# Reshaping a minibinder against ribosomal RNA large subunit methyltransferase H

The target is ribosomal RNA large subunit methyltransferase H from Spirochaetota: MKKKIIIAAVGNLTQSWAVIADDYIRRIERVFTLETIIIRENRLPPENSGGYEKELQKIFFSLIPSKAGLGVCSPEGKSLDSPGFSRLIFSQFEKNDCLVFAVGGGQGIPEAVKKKADTILSFSNMVFPHMLFRIMLFEQIYRAITIRNHHPYHK

The starting design is a 77-residue minibinder: QSPFERQASIIRPVFQALIKYLREKLDAIDDSRDARQLQADIRALESLLERLDNGDEEALDELPEAFERIFDRWFGQ

Predicted complex (target, then binder):
Amino acid sequence: MKKKIIIAAVGNLTQSWAVIADDYIRRIERVFTLETIIIRENRLPPENSGGYEKELQKIFFSLIPSKAGLGVCSPEGKSLDSPGFSRLIFSQFEKNDCLVFAVGGGQGIPEAVKKKADTILSFSNMVFPHMLFRIMLFEQIYRAITIRNHHPYHK
Amino acid sequence: QSPFERQASIIRPVFQALIKYLREKLDAIDDSRDARQLQADIRALESLLERLDNGDEEALDELPEAFERIFDRWFGQ
Repeated sequence: MKKKIIIAAVGNLTQSWAVIADDYIRRIERVFTLETIIIRENRLPPENSGGYEKELQKIFFSLIPSKAGLGVCSPEGKSLDSPGFSRLIFSQFEKNDCLVFAVGGGQGIPEAVKKKADTILSFSNMVFPHMLFRIMLFEQIYRAITIRNHHPYHK
Repeated sequence: QSPFERQASIIRPVFQALIKYLREKLDAIDDSRDARQLQADIRALESLLERLDNGDEEALDELPEAFERIFDRWFGQ
């Protein structure tokens, strides 16, 4: 049974963005079961209300299986190089059959979710459009697989 | 590996994938004005990647904006 990666992300996803990610998804799915879950912001309380963070936290916790590793993507997180990210993924799968990557919206990830994270990750100090960041995450997951398998994709 | 080189190594493959999909779209375009615009967009991204490969740190700052502009033009909505 393949190990499972869940990418839980805040924000609407248009069909157009899936086209760019498709090649990476197909490559990743040779090794992992990959599930993408979109948390729709129009189903949340207004961002400036006290309910937004609490409802978002409740949703994230409902999406995380009881025996799953949790990585949170946030600007203050540790910047790992690609071999470090590969070791992180595969070390998590030594303990769990599922690894969840949580990606926030404009208000970021609720603190309670960050506190529960096994690791907090950052790919760059720069601000990226939401869809570019998601594609970067897919690319790094595929690259992590190739590093584990000694494939020349990672130079 | 410097912070610049690490960031460049992350962003380069993403933009290479974008260029691939733009070239597939170019092959299907019949309208000469659209084809010229799309080819200009592809050349702009390739130029930024070449600058990135030559150590031009400003290319890192320009790539997100270029991506957003070009993606909205061809994949928006």

The target site has a hydrophobic middle, formed by helical residues L132, I135 and M136 and a loop carrying M126, F128 and P129. On one side runs the target helix bearing S16, W17, V19, I20 and Y24, while D81, E139, Q140 and R143 supply a polar rim. The binder lays helix 1 across this surface, and its helix 3 reaches from the target loop to S16 and W17.

All structures and outcomes here are computed rather than measured, so real binding may differ. Each mutant is made from, and compared with, the best design so far, called the baseline.

## The target's Y24 helix and F128 loop

The first mutant combines A17L and F71R. Binder A17 touches target Y24, and binder F71 rests against target S16 and W17. Predicted binding is improved, and both mutations enter the baseline. The leucine reaches target I20 and D23 as well as Y24, while the arginine keeps only W17. Filling the space beside a small alanine is a plausible explanation, though the two effects cannot be separated.

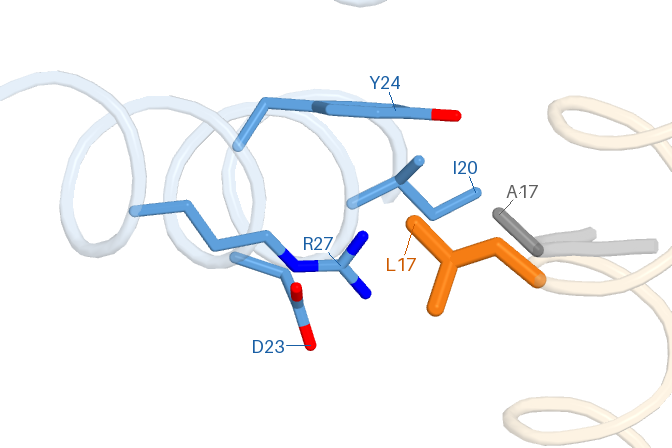
Binder A17L beside target I20, D23, Y24 and R27, with the old side chain gray, the new one orange and target residues blue. Each close-up shows one of several predicted models, with close polar atoms joined by dashes; a bond that most other predictions lack is treated as absent in the text.

P64E replaces a helix 3 proline that lies against target F128. Computed binding goes down sharply, and the proline stays. The mutant cannot be placed reliably on the target, so there are no new contacts to read. A carboxylate probably pays too much to shed its water beside this hydrophobic loop.

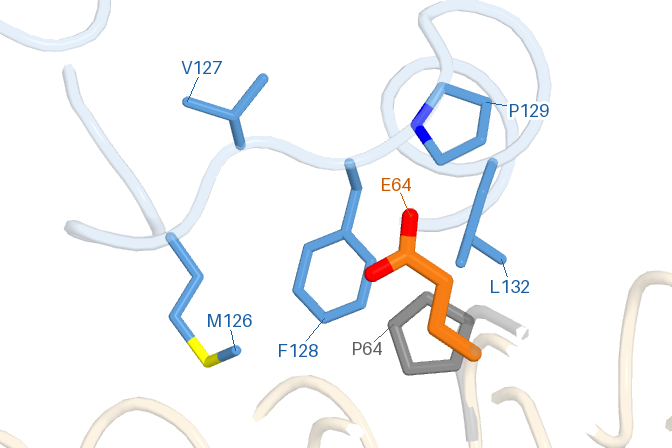
Binder P64E with target M126, F128, P129 and L132.

Q7L changes a helix 1 glutamine that hydrogen-bonds to target S124 and touches M126. This mutant is expected to be a stronger binder and becomes the baseline. Leucine gives up the hydrogen bond but stays against target S124 and reaches F128, suggesting that nonpolar contact is worth more here. Elsewhere, binder S9 gains a hydrogen bond to target R143, and binder P64 meets target P129.

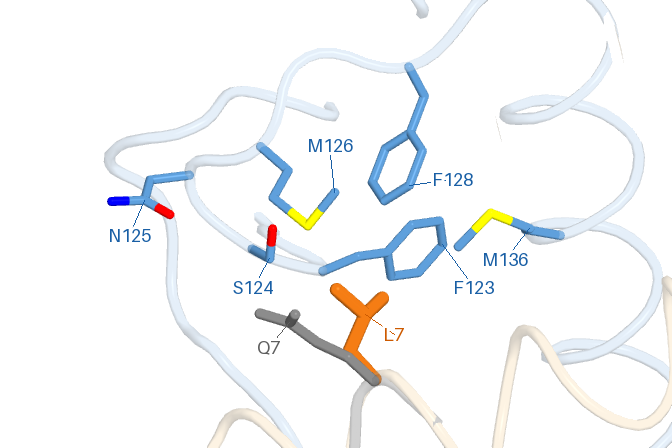
Binder Q7L with target S124, M126, F128 and M136.

## Around target W17 and I20

P13D and F67D come together. Binder P13 sits against target E139, and binder F67 against target W17, M131 and L132. The pair is predicted to be severely damaging and is dropped. No dependable bound arrangement emerges. Either aspartate could be responsible, since one would face a like charge and the other a hydrophobic patch.

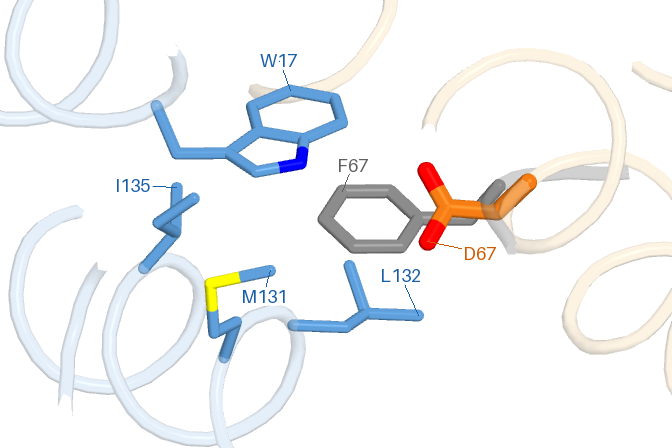
Binder F67D, laid onto the earlier design's pose, with target W17, M131, L132 and I135.

The next mutant pairs F67L, at that same patch, with R6I, which replaces an arginine hydrogen-bonded to target S79. It is predicted to bind far worse, so the baseline stands. Binder I6 only grazes target L80, and L67 keeps target W17 and L132 but not M131. Binder S9, F15 and L18 also lose contacts. The cost may come from the missing polar reach of arginine, from thinner hydrophobic packing, or from both.

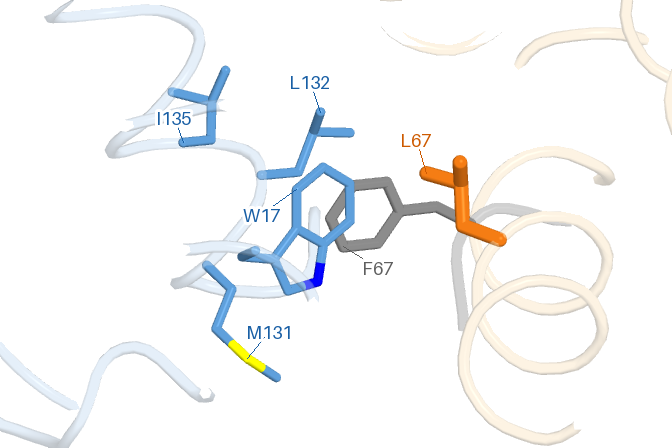
Binder F67L with target W17, M131, L132 and I135.

L17I and L60F alter two binder leucines, the first touching target I20, D23 and Y24 and the second target M126. Predicted binding is greatly reduced, and both leucines are retained. The isoleucine no longer reaches target D23, the phenylalanine finds nothing beyond M126, and binder V14 loses target M136. Branching near the backbone or the bulk of the ring may shift the helices, but these modest changes hardly explain so large a drop.

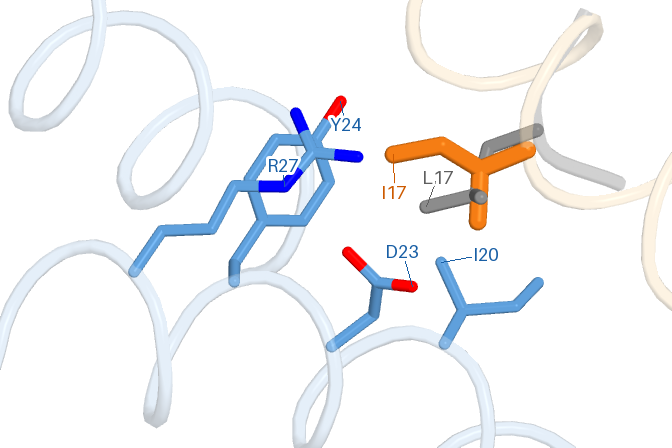
Binder L17I with target I20, D23, Y24 and R27.

R71N revisits helix 3, where the arginine leans on target W17. Computed binding goes up, and N71 is carried forward. The asparagine hydrogen-bonds to the backbone of target S16, so a short amide seems to suit this edge better than a long, charged chain. Binder Y21 also gains a hydrogen bond to target R26, although binder F15, L18 and F67 each give up some hydrophobic contact.

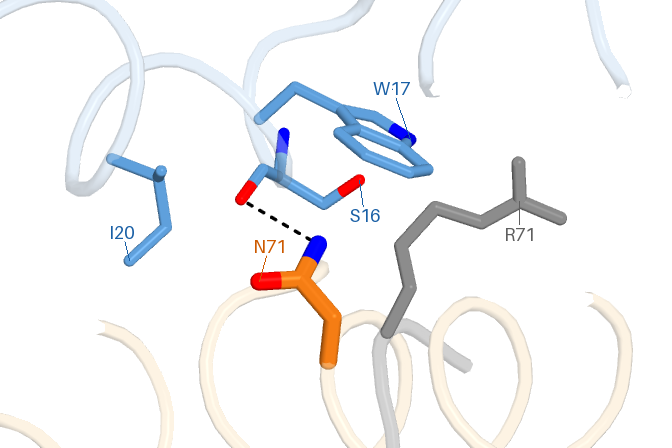
Binder R71N, with the old binder laid onto the new pose, beside target S16, W17 and I20.

## The periphery of the interface

E50A lies in binder helix 2, where the glutamate has no consistent contact with the target. Predicted binding is essentially unchanged, and the baseline keeps E50. Alanine finds no partner either, as expected for a position away from the site.

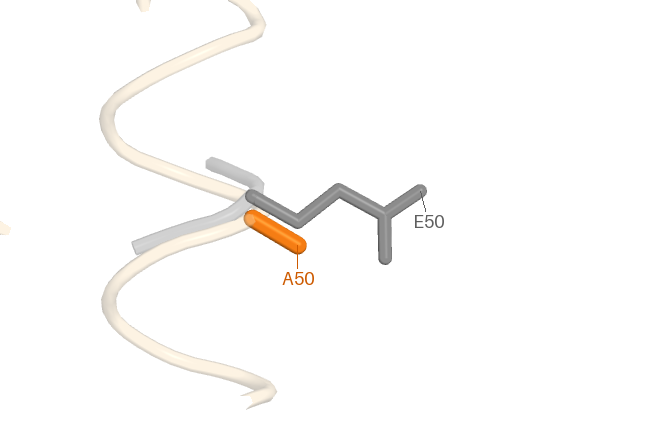
Binder E50A, with no target residue near enough to be drawn.

R6T and E68N change the arginine bonded to target S79 and a glutamate lying against target W17 and P129. The mutant is expected to be a weaker binder and is set aside. Threonine touches target D81 without making the S79 bond, and asparagine keeps only target P129. Both replacements may simply be too short, though hydrophobic contacts also reshuffle elsewhere.

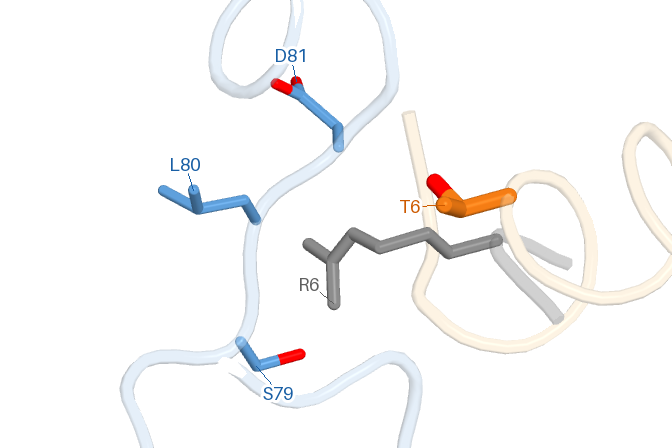
Binder R6T with target S79, L80 and D81.

E68F puts a ring in place of the same glutamate, alongside S9G at a serine whose backbone hydrogen-bonds to target R143. Computed binding goes down, and neither is kept. The ring meets target P129, M131 and L132 but leaves W17, while the glycine scarcely reaches R143. Glycine may loosen helix 1 enough to mask any benefit from the ring, or the ring may itself be unhelpful.

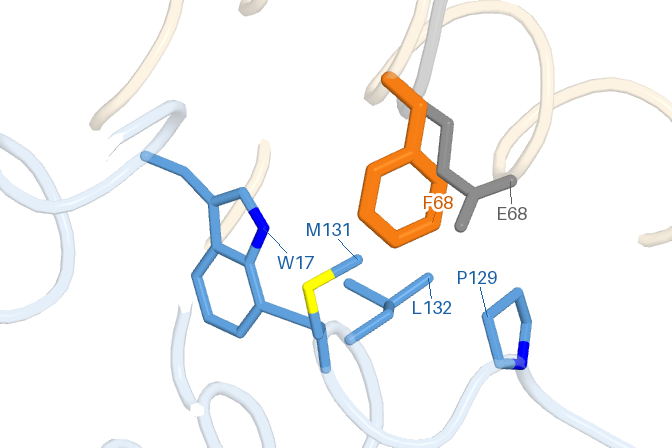
Binder E68F with target W17, P129, M131 and L132.

P3E, P64I and W74F are made together. Of the old binder residues, only P64 has steady partners, namely target F128, P129 and L132. The combination is predicted to bind worse and is not adopted. Binder E3 now touches target S124, I64 keeps target F128 and P129 but not L132, and F74 just brushes target S16. Binder I11 also parts from target F128, and Y21 from target D23, so the penalty may be spread across the interface.

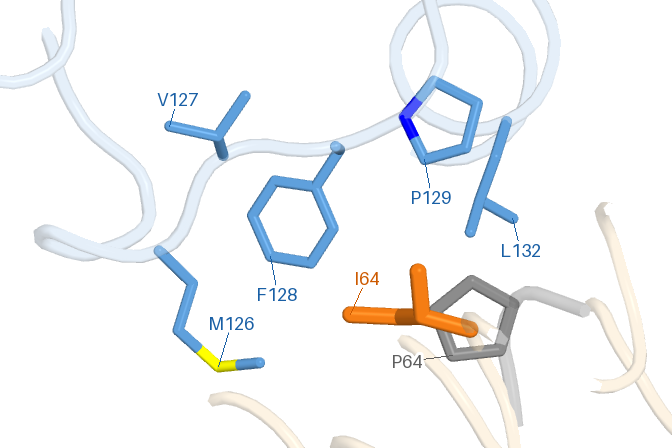
Binder P64I with target M126, F128, P129 and L132.

## The hydrophobic middle and its flanks

P3E now appears with V14I. Binder P3 has no regular partner, whereas V14 sits centrally against target I135 and E139. Predicted binding is reduced, leaving the baseline as it is. The glutamate hydrogen-bonds to target S124, and the isoleucine adds target Y24 and M136. However, binder L7, I11 and Y21 lose their links to target M126, F128 and R26, respectively, which may outweigh the local gains.

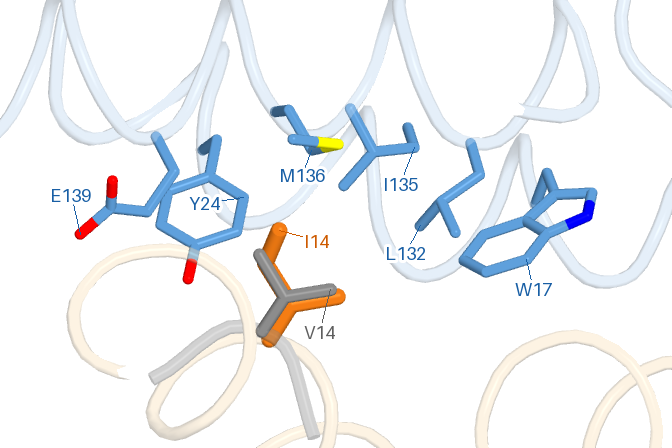
Binder V14I with target Y24, I135, M136 and E139.

Another mutant joins V14I to I11L and Y21V. Binder I11 touches target F128 and M136, while binder Y21 lies against target V19 and hydrogen-bonds to D23 and R26. The set is predicted to be tolerated, with no clear gain, so it is not carried forward. Binder I14 again adds target Y24 and M136, L11 keeps only M136, and V21 meets target V19 and I20 without hydrogen bonds. Fuller central packing may be offsetting losses on either side.

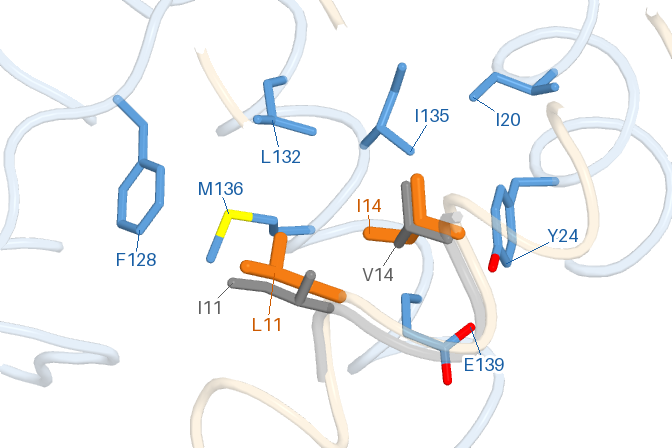
Binder V14I and I11L with target Y24, F128, I135, M136 and E139.

V14I is then combined with P64I and F67I. In the baseline, P64 touches target F128, P129 and L132, and F67 touches target W17 and L132. Together these mutations are predicted to be advantageous, and all three enter the baseline. Binder I14 spans target I20, Y24, I135, M136 and E139. Binder I64 rests on target P129 and L132, and I67 on target S16 and W17.

Neighbors adjust too, with binder I11 reaching target L132, F15 reaching target W17 and L60 reaching target F128. Since V14I and P64I bring no net gain in their earlier combinations, the benefit may lie in repacking both helices at once. No single mutation can be given the credit.

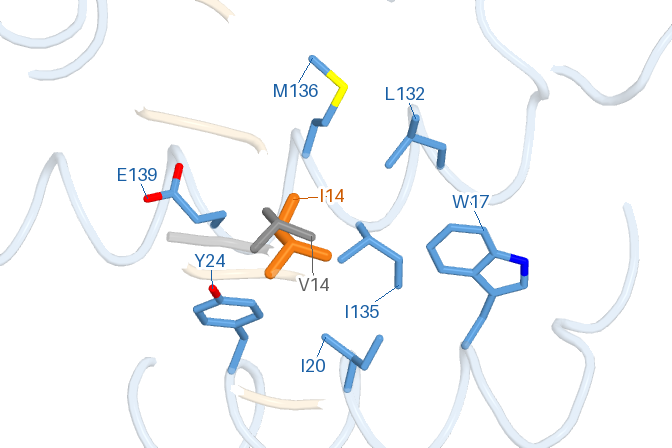
Binder V14I with target I20, Y24, I135, M136 and E139.

I14L swaps that central isoleucine, lying between target Y24, I135 and M136, for its isomer. The result is expected to be a weaker binder, and I14 stays. Leucine touches the same target residues, but binder S9, I11 and P13 lose their links to target R143, M136 and E139, respectively. Moving the branch point probably changes how helix 1 seats.

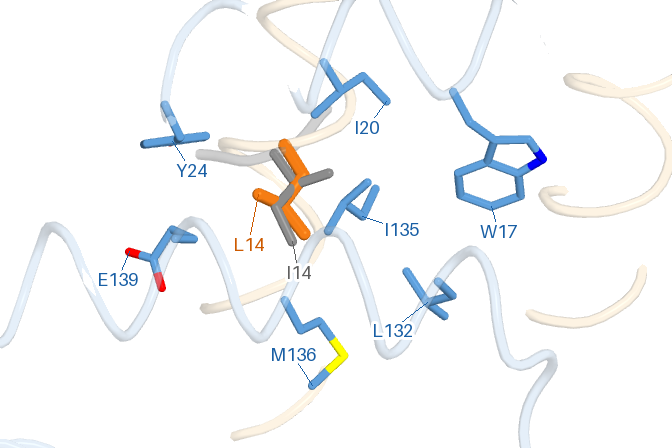
Binder I14L with target I20, Y24, I135, M136 and E139.

F15A removes a binder ring that touches target W17. Computed binding stays about level, and the baseline keeps F15. Alanine makes no lasting target contact, while binder R6 trades a hydrogen bond to the backbone of target F123 for bonds to S82 and Q140. Either the ring contributes little or the rearrangement compensates for it.

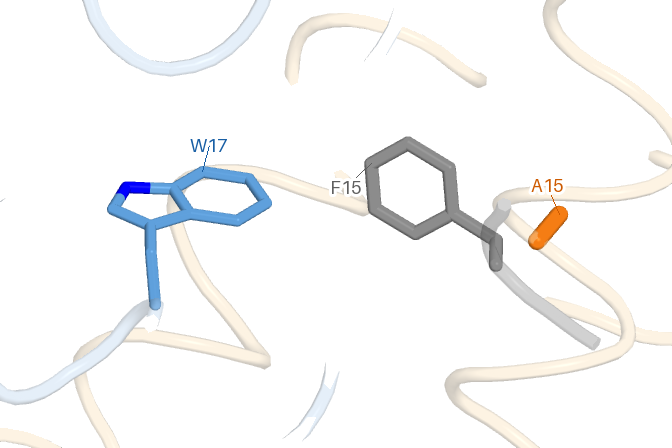
Binder F15A beside target W17.

I14F brings an aromatic ring to the place where isoleucine meets target I20, Y24, I135, M136 and E139. It is predicted to bind worse and is discarded. Phenylalanine keeps all those partners and adds target L132, but binder R6 loses target D81 and its hydrogen bonds to the backbone of L80 and F123. Extra bulk in the middle may lever the start of helix 1 away from the rim.

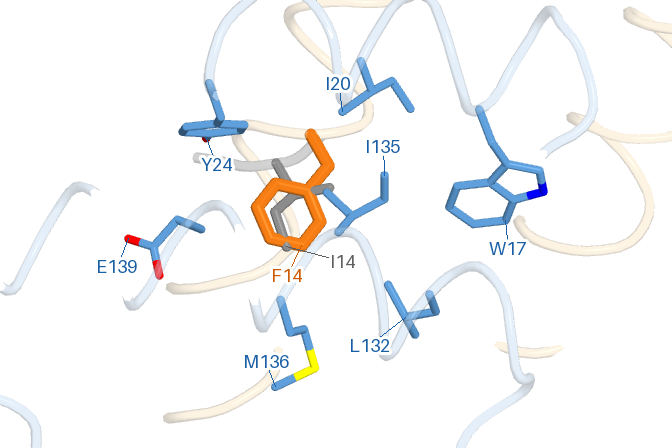
Binder I14F with target I20, Y24, L132, I135 and M136.

I14W puts a still larger ring among the same target neighbors. Predicted binding is reduced, so isoleucine remains. Tryptophan hydrogen-bonds to target Y24 and reaches L132, but leaves E139, and binder R6 loses the same rim contacts as with phenylalanine. The repeated pattern suggests that a ring fits here only at the expense of contacts farther along the helix.

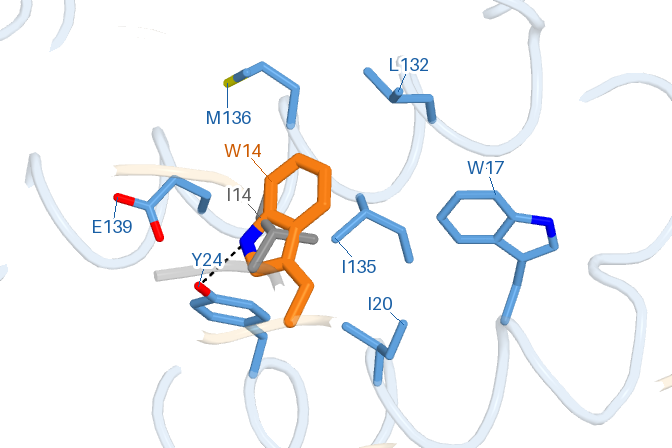
Binder I14W with target Y24, L132, I135, M136 and E139.

Y21F, L60E and F75Y alter the flanks. Binder Y21 touches target V19, L60 touches target F128, and F75, in the loop after helix 3, covers target Q15, S16 and V19. Computed binding goes down steeply, and none is kept. Binder F21 adds target D23, E60 lies against target M126 instead of F128, and Y75 retains only target S16. Binder I11 and F15 also lose hydrophobic contacts. A charge beside the nonpolar loop is a reasonable suspect, as with P64E, but is not isolated here.

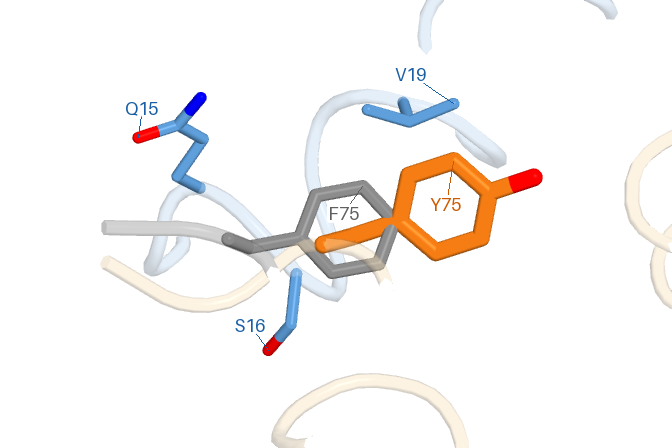
Binder F75Y with target Q15, S16 and V19.

## The interface as a whole

The best design is the baseline established by V14I, P64I and F67I, which also carries Q7L, A17L and F71N relative to the start. It is predicted to bind far better than the starting design, and its interface is modelled with confidence.

Its sequence is: QSPFERLASIIRPIFQLLIKYLREKLDAIDDSRDARQLQADIRALESLLERLDNGDEEALDELIEAIERINDRWFGQ

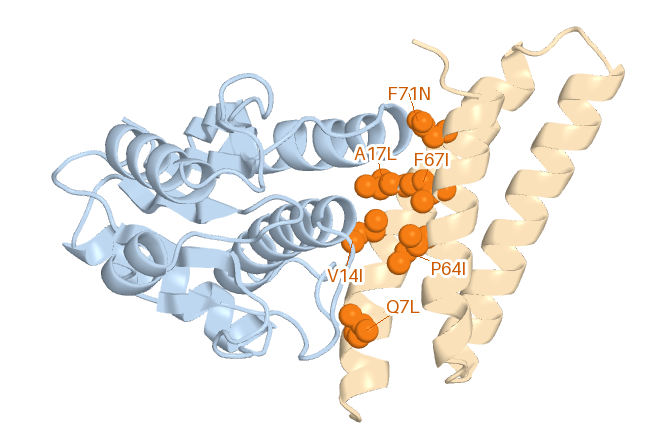
The final complex, with the target pale blue, the binder pale orange and side chains that differ from the start as orange spheres.

The predictions favor an aliphatic face on binder helix 1. Leucine at position 7 lies against target M126 and F128, isoleucines at 10 and 11 cover target M136, and leucine at 17 meets target I20 and Y24. At the central position 14, shape appears to matter more than added contact, since isoleucine is preferred to leucine, phenylalanine and tryptophan. On helix 3, the favored set is nonpolar L60, I64 and I67, running from target F128 to W17, although the two isoleucines are supported only as part of a combination.

At the edges, the predictions favor polar side chains that reach the target backbone: binder N71 beside target Q15 and S16 and, less certainly, binder R6 beside target L80 and F123. Binder positions 15 and 50 accept alanine with little predicted effect. The clearest thing to avoid is an acidic residue against the hydrophobic surface, shown directly at binder position 64 and suggested at 60 and 67. Even conservative swaps need checking across the whole interface, because a side chain that gains a neighbor can cost the binder contacts several turns away.